User: How can an antibody grip a site where a helix rich in charged side chains lies beside a strand, with isoleucines in both? The target is the stress-induced morphogen BolA from an unclassified Wolbachia.

Target: MVIVIHELGEIIRQLFSDADIKINDLAGDDSHYYLKITSKHFLEKTKIEQYRIAYKALEGQSIHALQLETST

Starting Fv: VH: EVQLVESGGGLVQPGGSLRLSCVASGLTDRYHGSSWVRQAPGKGLEWVSAISGGFGYTYYSDSVKGRFTISRDSSMNTLYLQMDSLRVEDTAVYFCARREENKHEVDYRSLGQFHYWGQGTLVTVSS VL: QSVVTQPPSVSAAPGQKVTISCSGGSFFKSSPYVSWYQQLPGTAPKLLIYDNNKRPSGIPDRFSGSKSGTSATLDITGLQTGDEADYYCGTYDNSRSITVFGGGTKLTVL

Reply: It has to cover nonpolar surface while giving partners to the polar groups it takes out of water. Initially, CDR-H2 meets the helix around E10, and CDR-H3 pairs with the strand backbone at I21, I23 and D25. H: and L: mark the antibody's heavy and light chains, target residues have no prefix, and numbering is sequential along each chain. All structures and binding effects here are predictions, so experiments might disagree.

User: What happens with H:V106->W and L:N94->R?

Reply: The pair is expected to enhance affinity, and this design becomes the incumbent, the best so far and the base for further mutations. In CDR-H3, tryptophan keeps valine's contacts with I5 and H6 and its backbone bond to I23, while also lying against G9, I21 and I23, spanning helix and strand. In CDR-L3, arginine turns a hydrogen bond with D20 into a salt bridge and reaches D18 and A19. Either mutation could account for the gain.

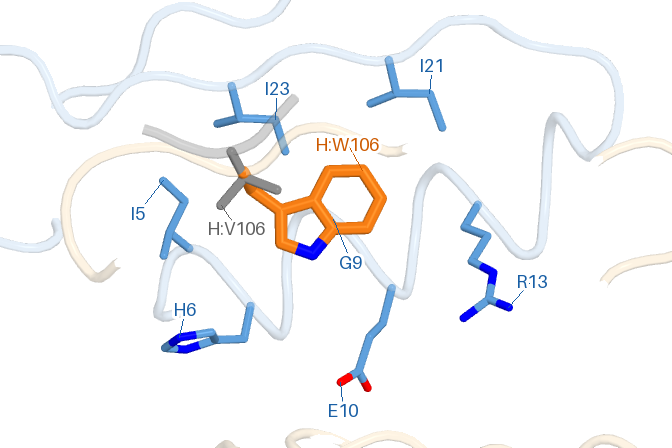
H:V106->W near I5, H6, G9, I21 and I23, with the old side chain gray, the new one orange and target residues blue. Only one of the repeated predictions is pictured each time, with dashes for its possible hydrogen bonds; the discussion ignores those that don't recur across predictions.

User: And H:G54->K with L:Y92->W?

Reply: Predicted affinity holds steady, so the incumbent stays. Lysine rests against E7 without forming a salt bridge, and the position loses its backbone bond to E10. Tryptophan still touches R13 but gives up tyrosine's hydrogen bond to it.

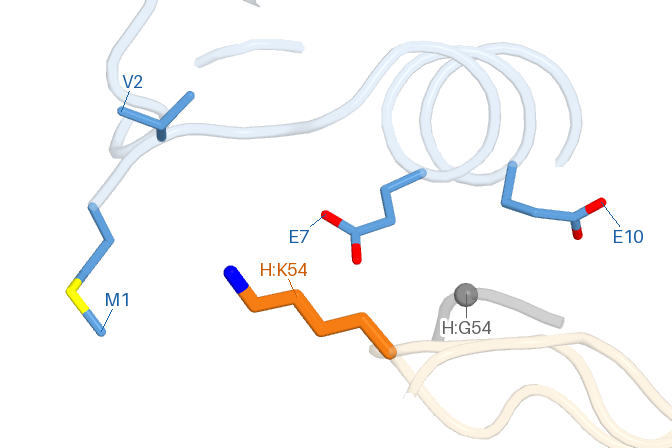
H:G54->K beside E7 and E10.

User: What about H:F55->L alone?

Reply: No real change in affinity is expected. Leucine preserves the contacts with E7 and I11 and the backbone bond to E10, suggesting that this CDR-H2 position needs no aromatic ring.

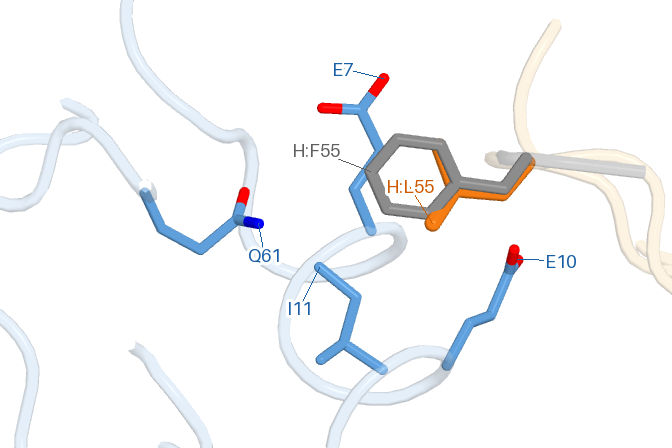
H:F55->L with E7, E10 and I11.

User: How do H:G54->A, H:H104->Y and H:Y108->F fare?

Reply: Together they are expected to enhance affinity, and all three enter the incumbent. Alanine's methyl adds contact with E7 and E10, tyrosine reaches G28, and phenylalanine trades a hydrogen bond to D20 for packing against I21. Each retains its backbone bond, and H:D107 gains a salt bridge with K22. A closer fit may explain the result, though no single mutation can take credit.

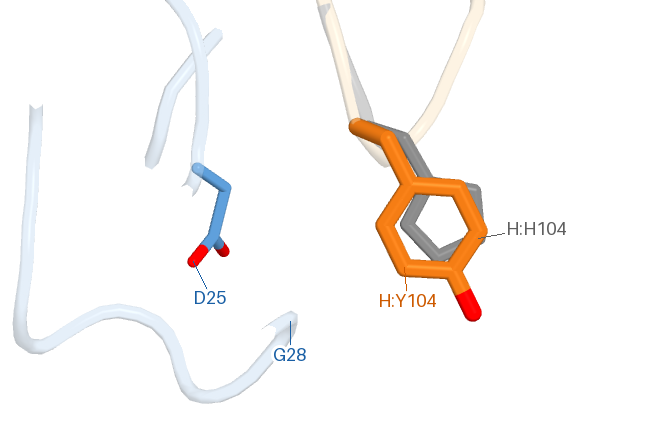
H:H104->Y beside D25 and G28.

User: What does H:F108->N do?

Reply: It is expected to enhance affinity and is carried into the incumbent. Asparagine keeps the contacts with D20 and I21, while its small amide adds hydrogen bonds to the backbone of A19 and I21, plausibly suiting an exposed strand edge. Elsewhere, H:Y59 gains a hydrogen bond to R13 and the K22 salt bridge disappears, so the cause may extend beyond this position.

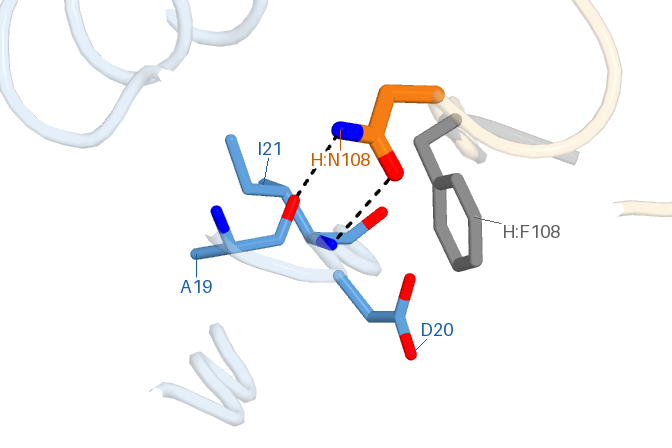
H:F108->N with A19, D20 and I21.

User: Suppose the design has H:Y104->R, H:N108->Y and H:L111->N.

Reply: Affinity is expected to stay level, and the incumbent stands. Arginine adds bonds to the backbone of D25 and L26. Tyrosine exchanges asparagine's side-chain bonds for ones to R13 and S17, while H:N111 only grazes R13, where leucine rested. Gains and losses may cancel.

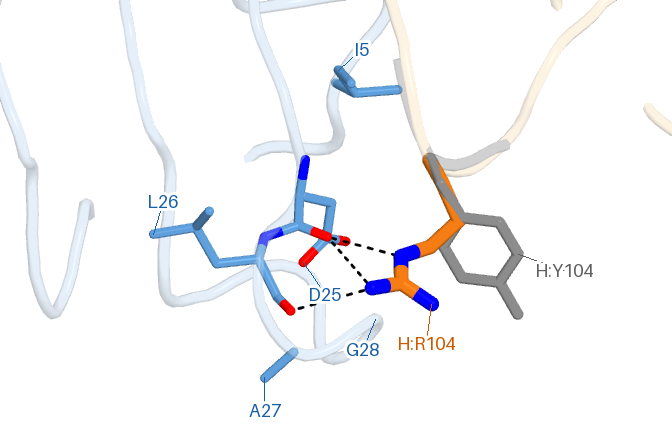
H:Y104->R near D25, L26 and G28.

User: What comes of H:W106->M with L:S97->E?

Reply: This design is expected to reduce affinity and is dropped. Methionine still reaches the isoleucines but loses H6 and R13, and H:Y59 loses its bond to R13. Glutamate, like the serine it replaces, hardly meets the target. Losing the broad indole ring is the likelier cause, although the pair does not isolate it.

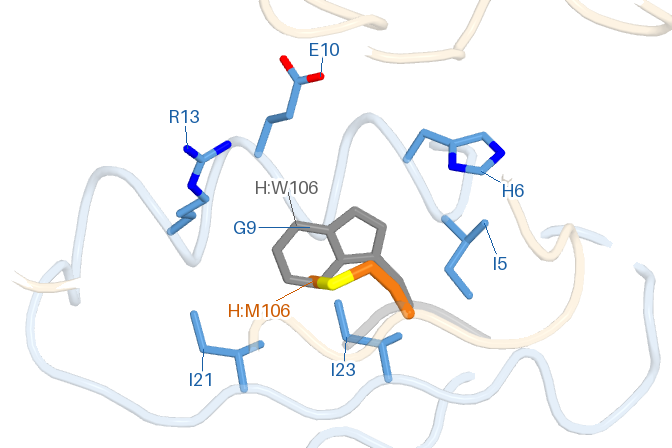
H:W106->M among I5, H6, R13, I21 and I23.

User: And H:Y104->N?

Reply: The prediction is for much the same affinity. Contact with G28 goes, but the bond to D25 survives, since it uses only main-chain atoms.

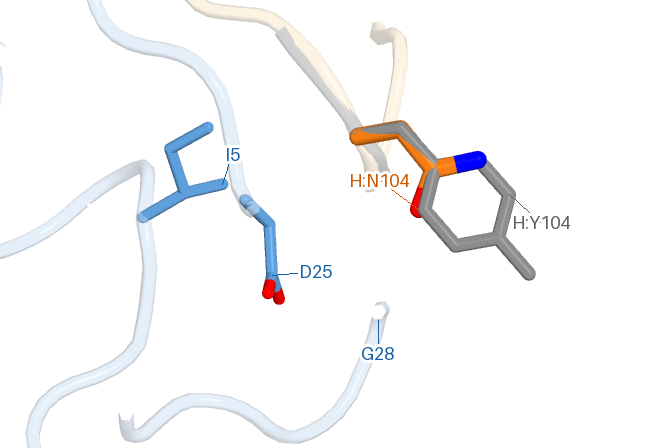
H:Y104->N near I5, D25 and G28.

User: How about H:S52->R and H:E101->Q?

Reply: They are expected to reduce affinity sharply, and neither is kept. Arginine replaces serine's hydrogen bond to E10 with a salt bridge, but brings its positive charge close to R13. H:G53 loses its backbone bond to E10, and H:Y31 leaves V4 and H6. Glutamine touches H6 just as glutamate does. Repulsion and crowding around the arginine may therefore outweigh its new ion pair.

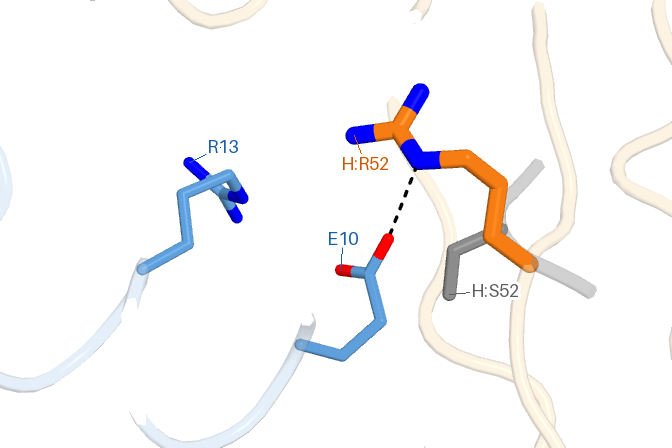
H:S52->R with E10 and R13.

User: What follows from H:Y31->F, H:F55->W and L:S31->Y?

Reply: These are expected to reduce affinity greatly, so the incumbent remains. In CDR-H1, H:F31 keeps H6 but loses V4. H:W55 merely brushes E7, giving up I11 and both the packing and the backbone bond at E10. L:Y31 loses serine's marginal contact with D20. Tryptophan may be too bulky to sit against the helix here, but the other mutations could contribute.

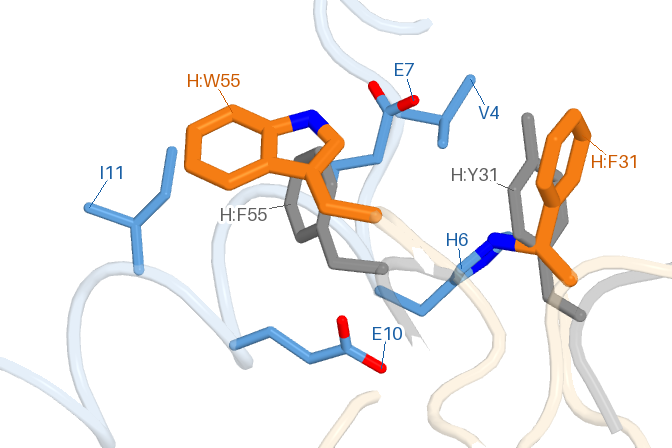
H:F55->W and H:Y31->F with V4, H6, E7, E10 and I11.

User: And H:F55->N with H:Y104->F?

Reply: Expected affinity is essentially unchanged. Asparagine loses E7 and I11 yet holds on to E10, backbone bond included, and phenylalanine reproduces tyrosine's contacts. At H:55, staying seated on E10 seems to matter more than hydrophobicity.

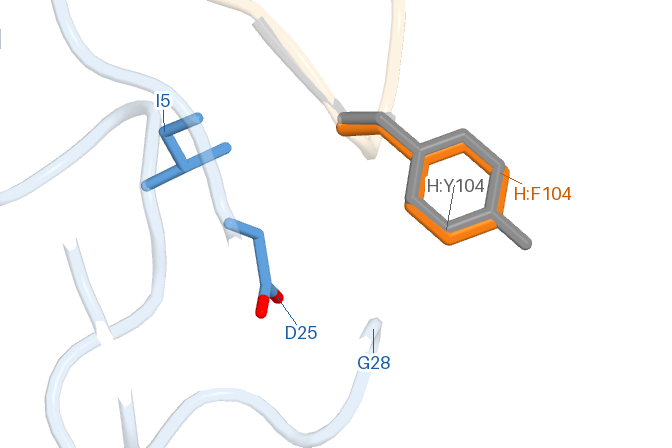
H:Y104->F near I5, D25 and G28.

User: What about H:A54->N, H:Y57->L and H:L111->Q?

Reply: The combination is expected to reduce affinity and is set aside. Asparagine bonds to E7 but loses alanine's hold on H6 and E10. Leucine keeps Q14 without reaching E10, and glutamine lets go of R13. H:S52 and H:Y59 also lose contacts, suggesting a cumulative loosening along the helix.

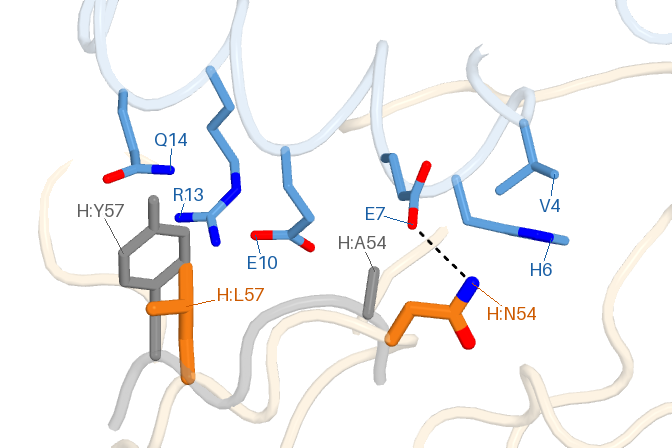
H:A54->N and H:Y57->L with H6, E7, E10, R13 and Q14.

User: How does a design with H:Y31->A, H:Y104->W and L:S30->G compare?

Reply: It roughly matches the incumbent in predicted affinity. Alanine abandons V4 and H6, tryptophan adds A27, and glycine loses a faint contact with D20. The H:Y31 ring looks dispensable, unless the tryptophan compensates for it.

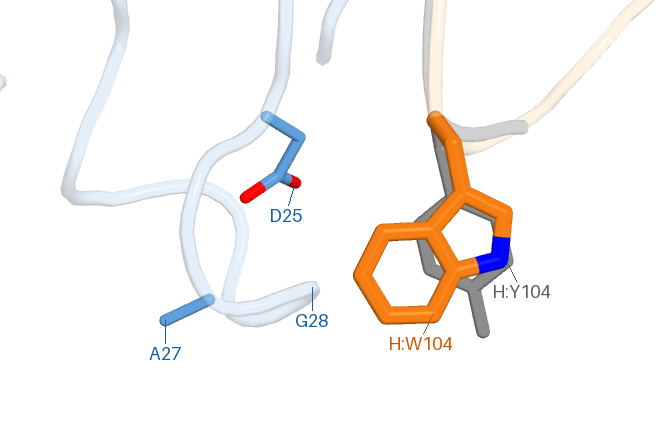
H:Y104->W beside D25, A27 and G28.

User: What does H:N108->L do?

Reply: It is expected to leave affinity about the same, so asparagine stays. Leucine retains the backbone pairing with I21 and leans on R13 in place of D20, but cannot make the amide's hydrogen bonds. Those bonds thus appear optional, perhaps because packing can substitute.

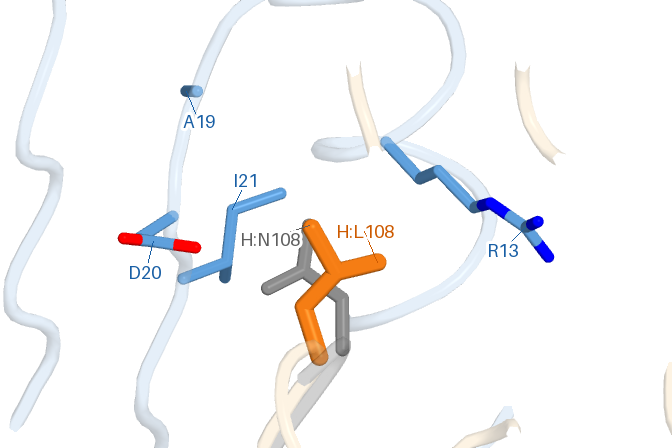
H:N108->L among R13, A19, D20 and I21.

User: And H:S52->G, H:Y59->W and H:D107->S?

Reply: Little shift in affinity is predicted. Glycine loses serine's bond to E10, and tryptophan stays against R13 without tyrosine's bonds to R13 and Q14. Possibly offsetting this, H:S107 bonds to the backbone of I21, a residue aspartate scarcely reaches, and H:R109 forms a salt bridge with D20.

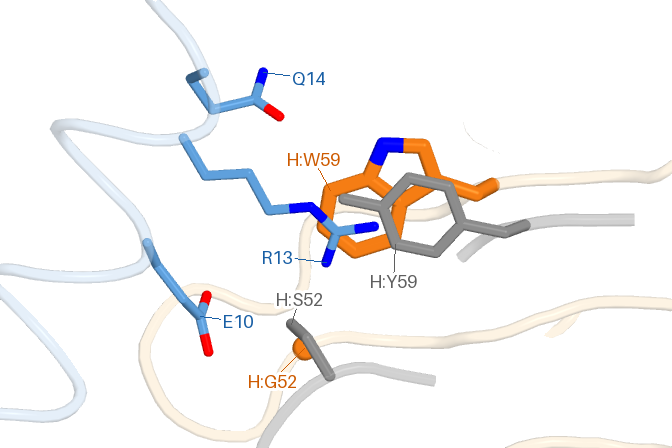
H:Y59->W and H:S52->G with E10, R13 and Q14.

User: What is the effect of H:Y104->K?

Reply: Modelled affinity barely moves. Lysine loses G28 but keeps the backbone bond to D25, as does every residue tried here.

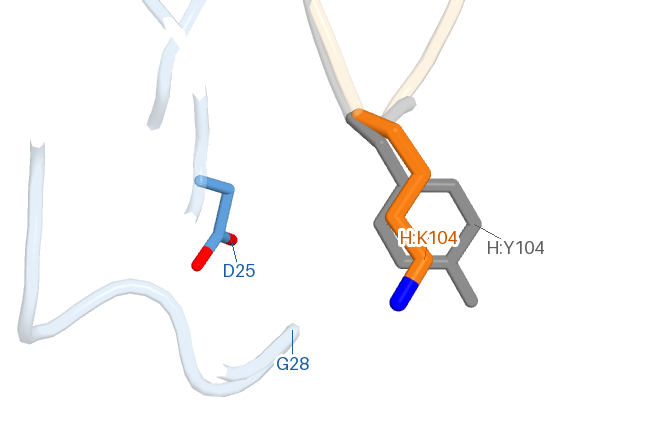
H:Y104->K beside D25 and G28.

User: And H:N102->S?

Reply: This is expected to be neutral for affinity and is not adopted. Asparagine only skims I5 and H6, whereas serine's backbone bonds to H6. The contacts do not explain why that brings no gain.

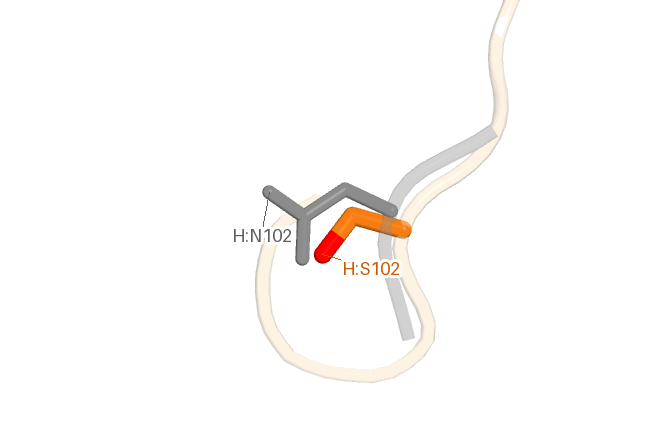
H:N102->S, with no target residue close enough to be drawn.

User: Which design is best overall?

Reply: It is the incumbent carrying H:G54->A, H:H104->Y, H:V106->W, H:Y108->N and L:N94->R. These mutations are expected to enhance affinity greatly over the start, though the predicted interface is only moderately confident.

Final Fv: VH: EVQLVESGGGLVQPGGSLRLSCVASGLTDRYHGSSWVRQAPGKGLEWVSAISGAFGYTYYSDSVKGRFTISRDSSMNTLYLQMDSLRVEDTAVYFCARREENKYEWDNRSLGQFHYWGQGTLVTVSS VL: QSVVTQPPSVSAAPGQKVTISCSGGSFFKSSPYVSWYQQLPGTAPKLLIYDNNKRPSGIPDRFSGSKSGTSATLDITGLQTGDEADYYCGTYDRSRSITVFGGGTKLTVL

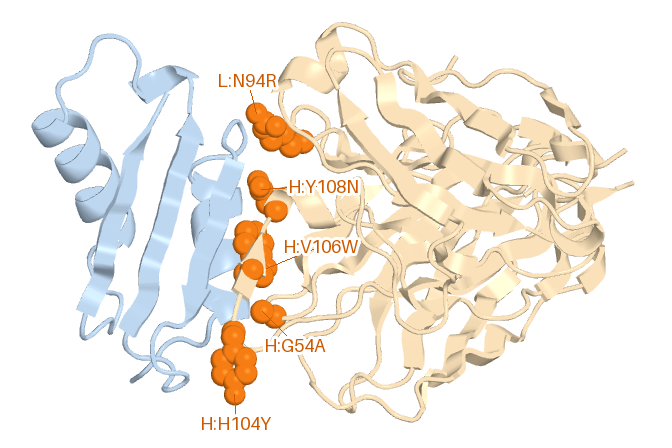
The final complex, with the target pale blue, the binder pale orange and side chains that differ from the start as orange spheres.

User: So what does this target want from a binder?

Reply: The predictions favor a CDR-H3 whose backbone pairs with D25, I23 and I21 through H:104, H:106 and H:108. The side chain at H:104 can vary widely. At H:108, asparagine beats phenylalanine, with leucine about as good as asparagine. A broad tryptophan at H:106, bridging helix and strand, and an arginine at L:94, facing D20, are favored as a pair.

Along the helix, they favor CDR-H2 seated closely on E10, with small residues at H:52 and H:54 and phenylalanine, leucine or asparagine at H:55. H:Y57, H:Y59 and H:L111 extend the contact over R13 and Q14. The changes to avoid, each inferred from combined mutations, are a bulky positive charge at H:52 near R13, tryptophan at H:55, a slimmer side chain at H:106, and shedding several helix contacts at once.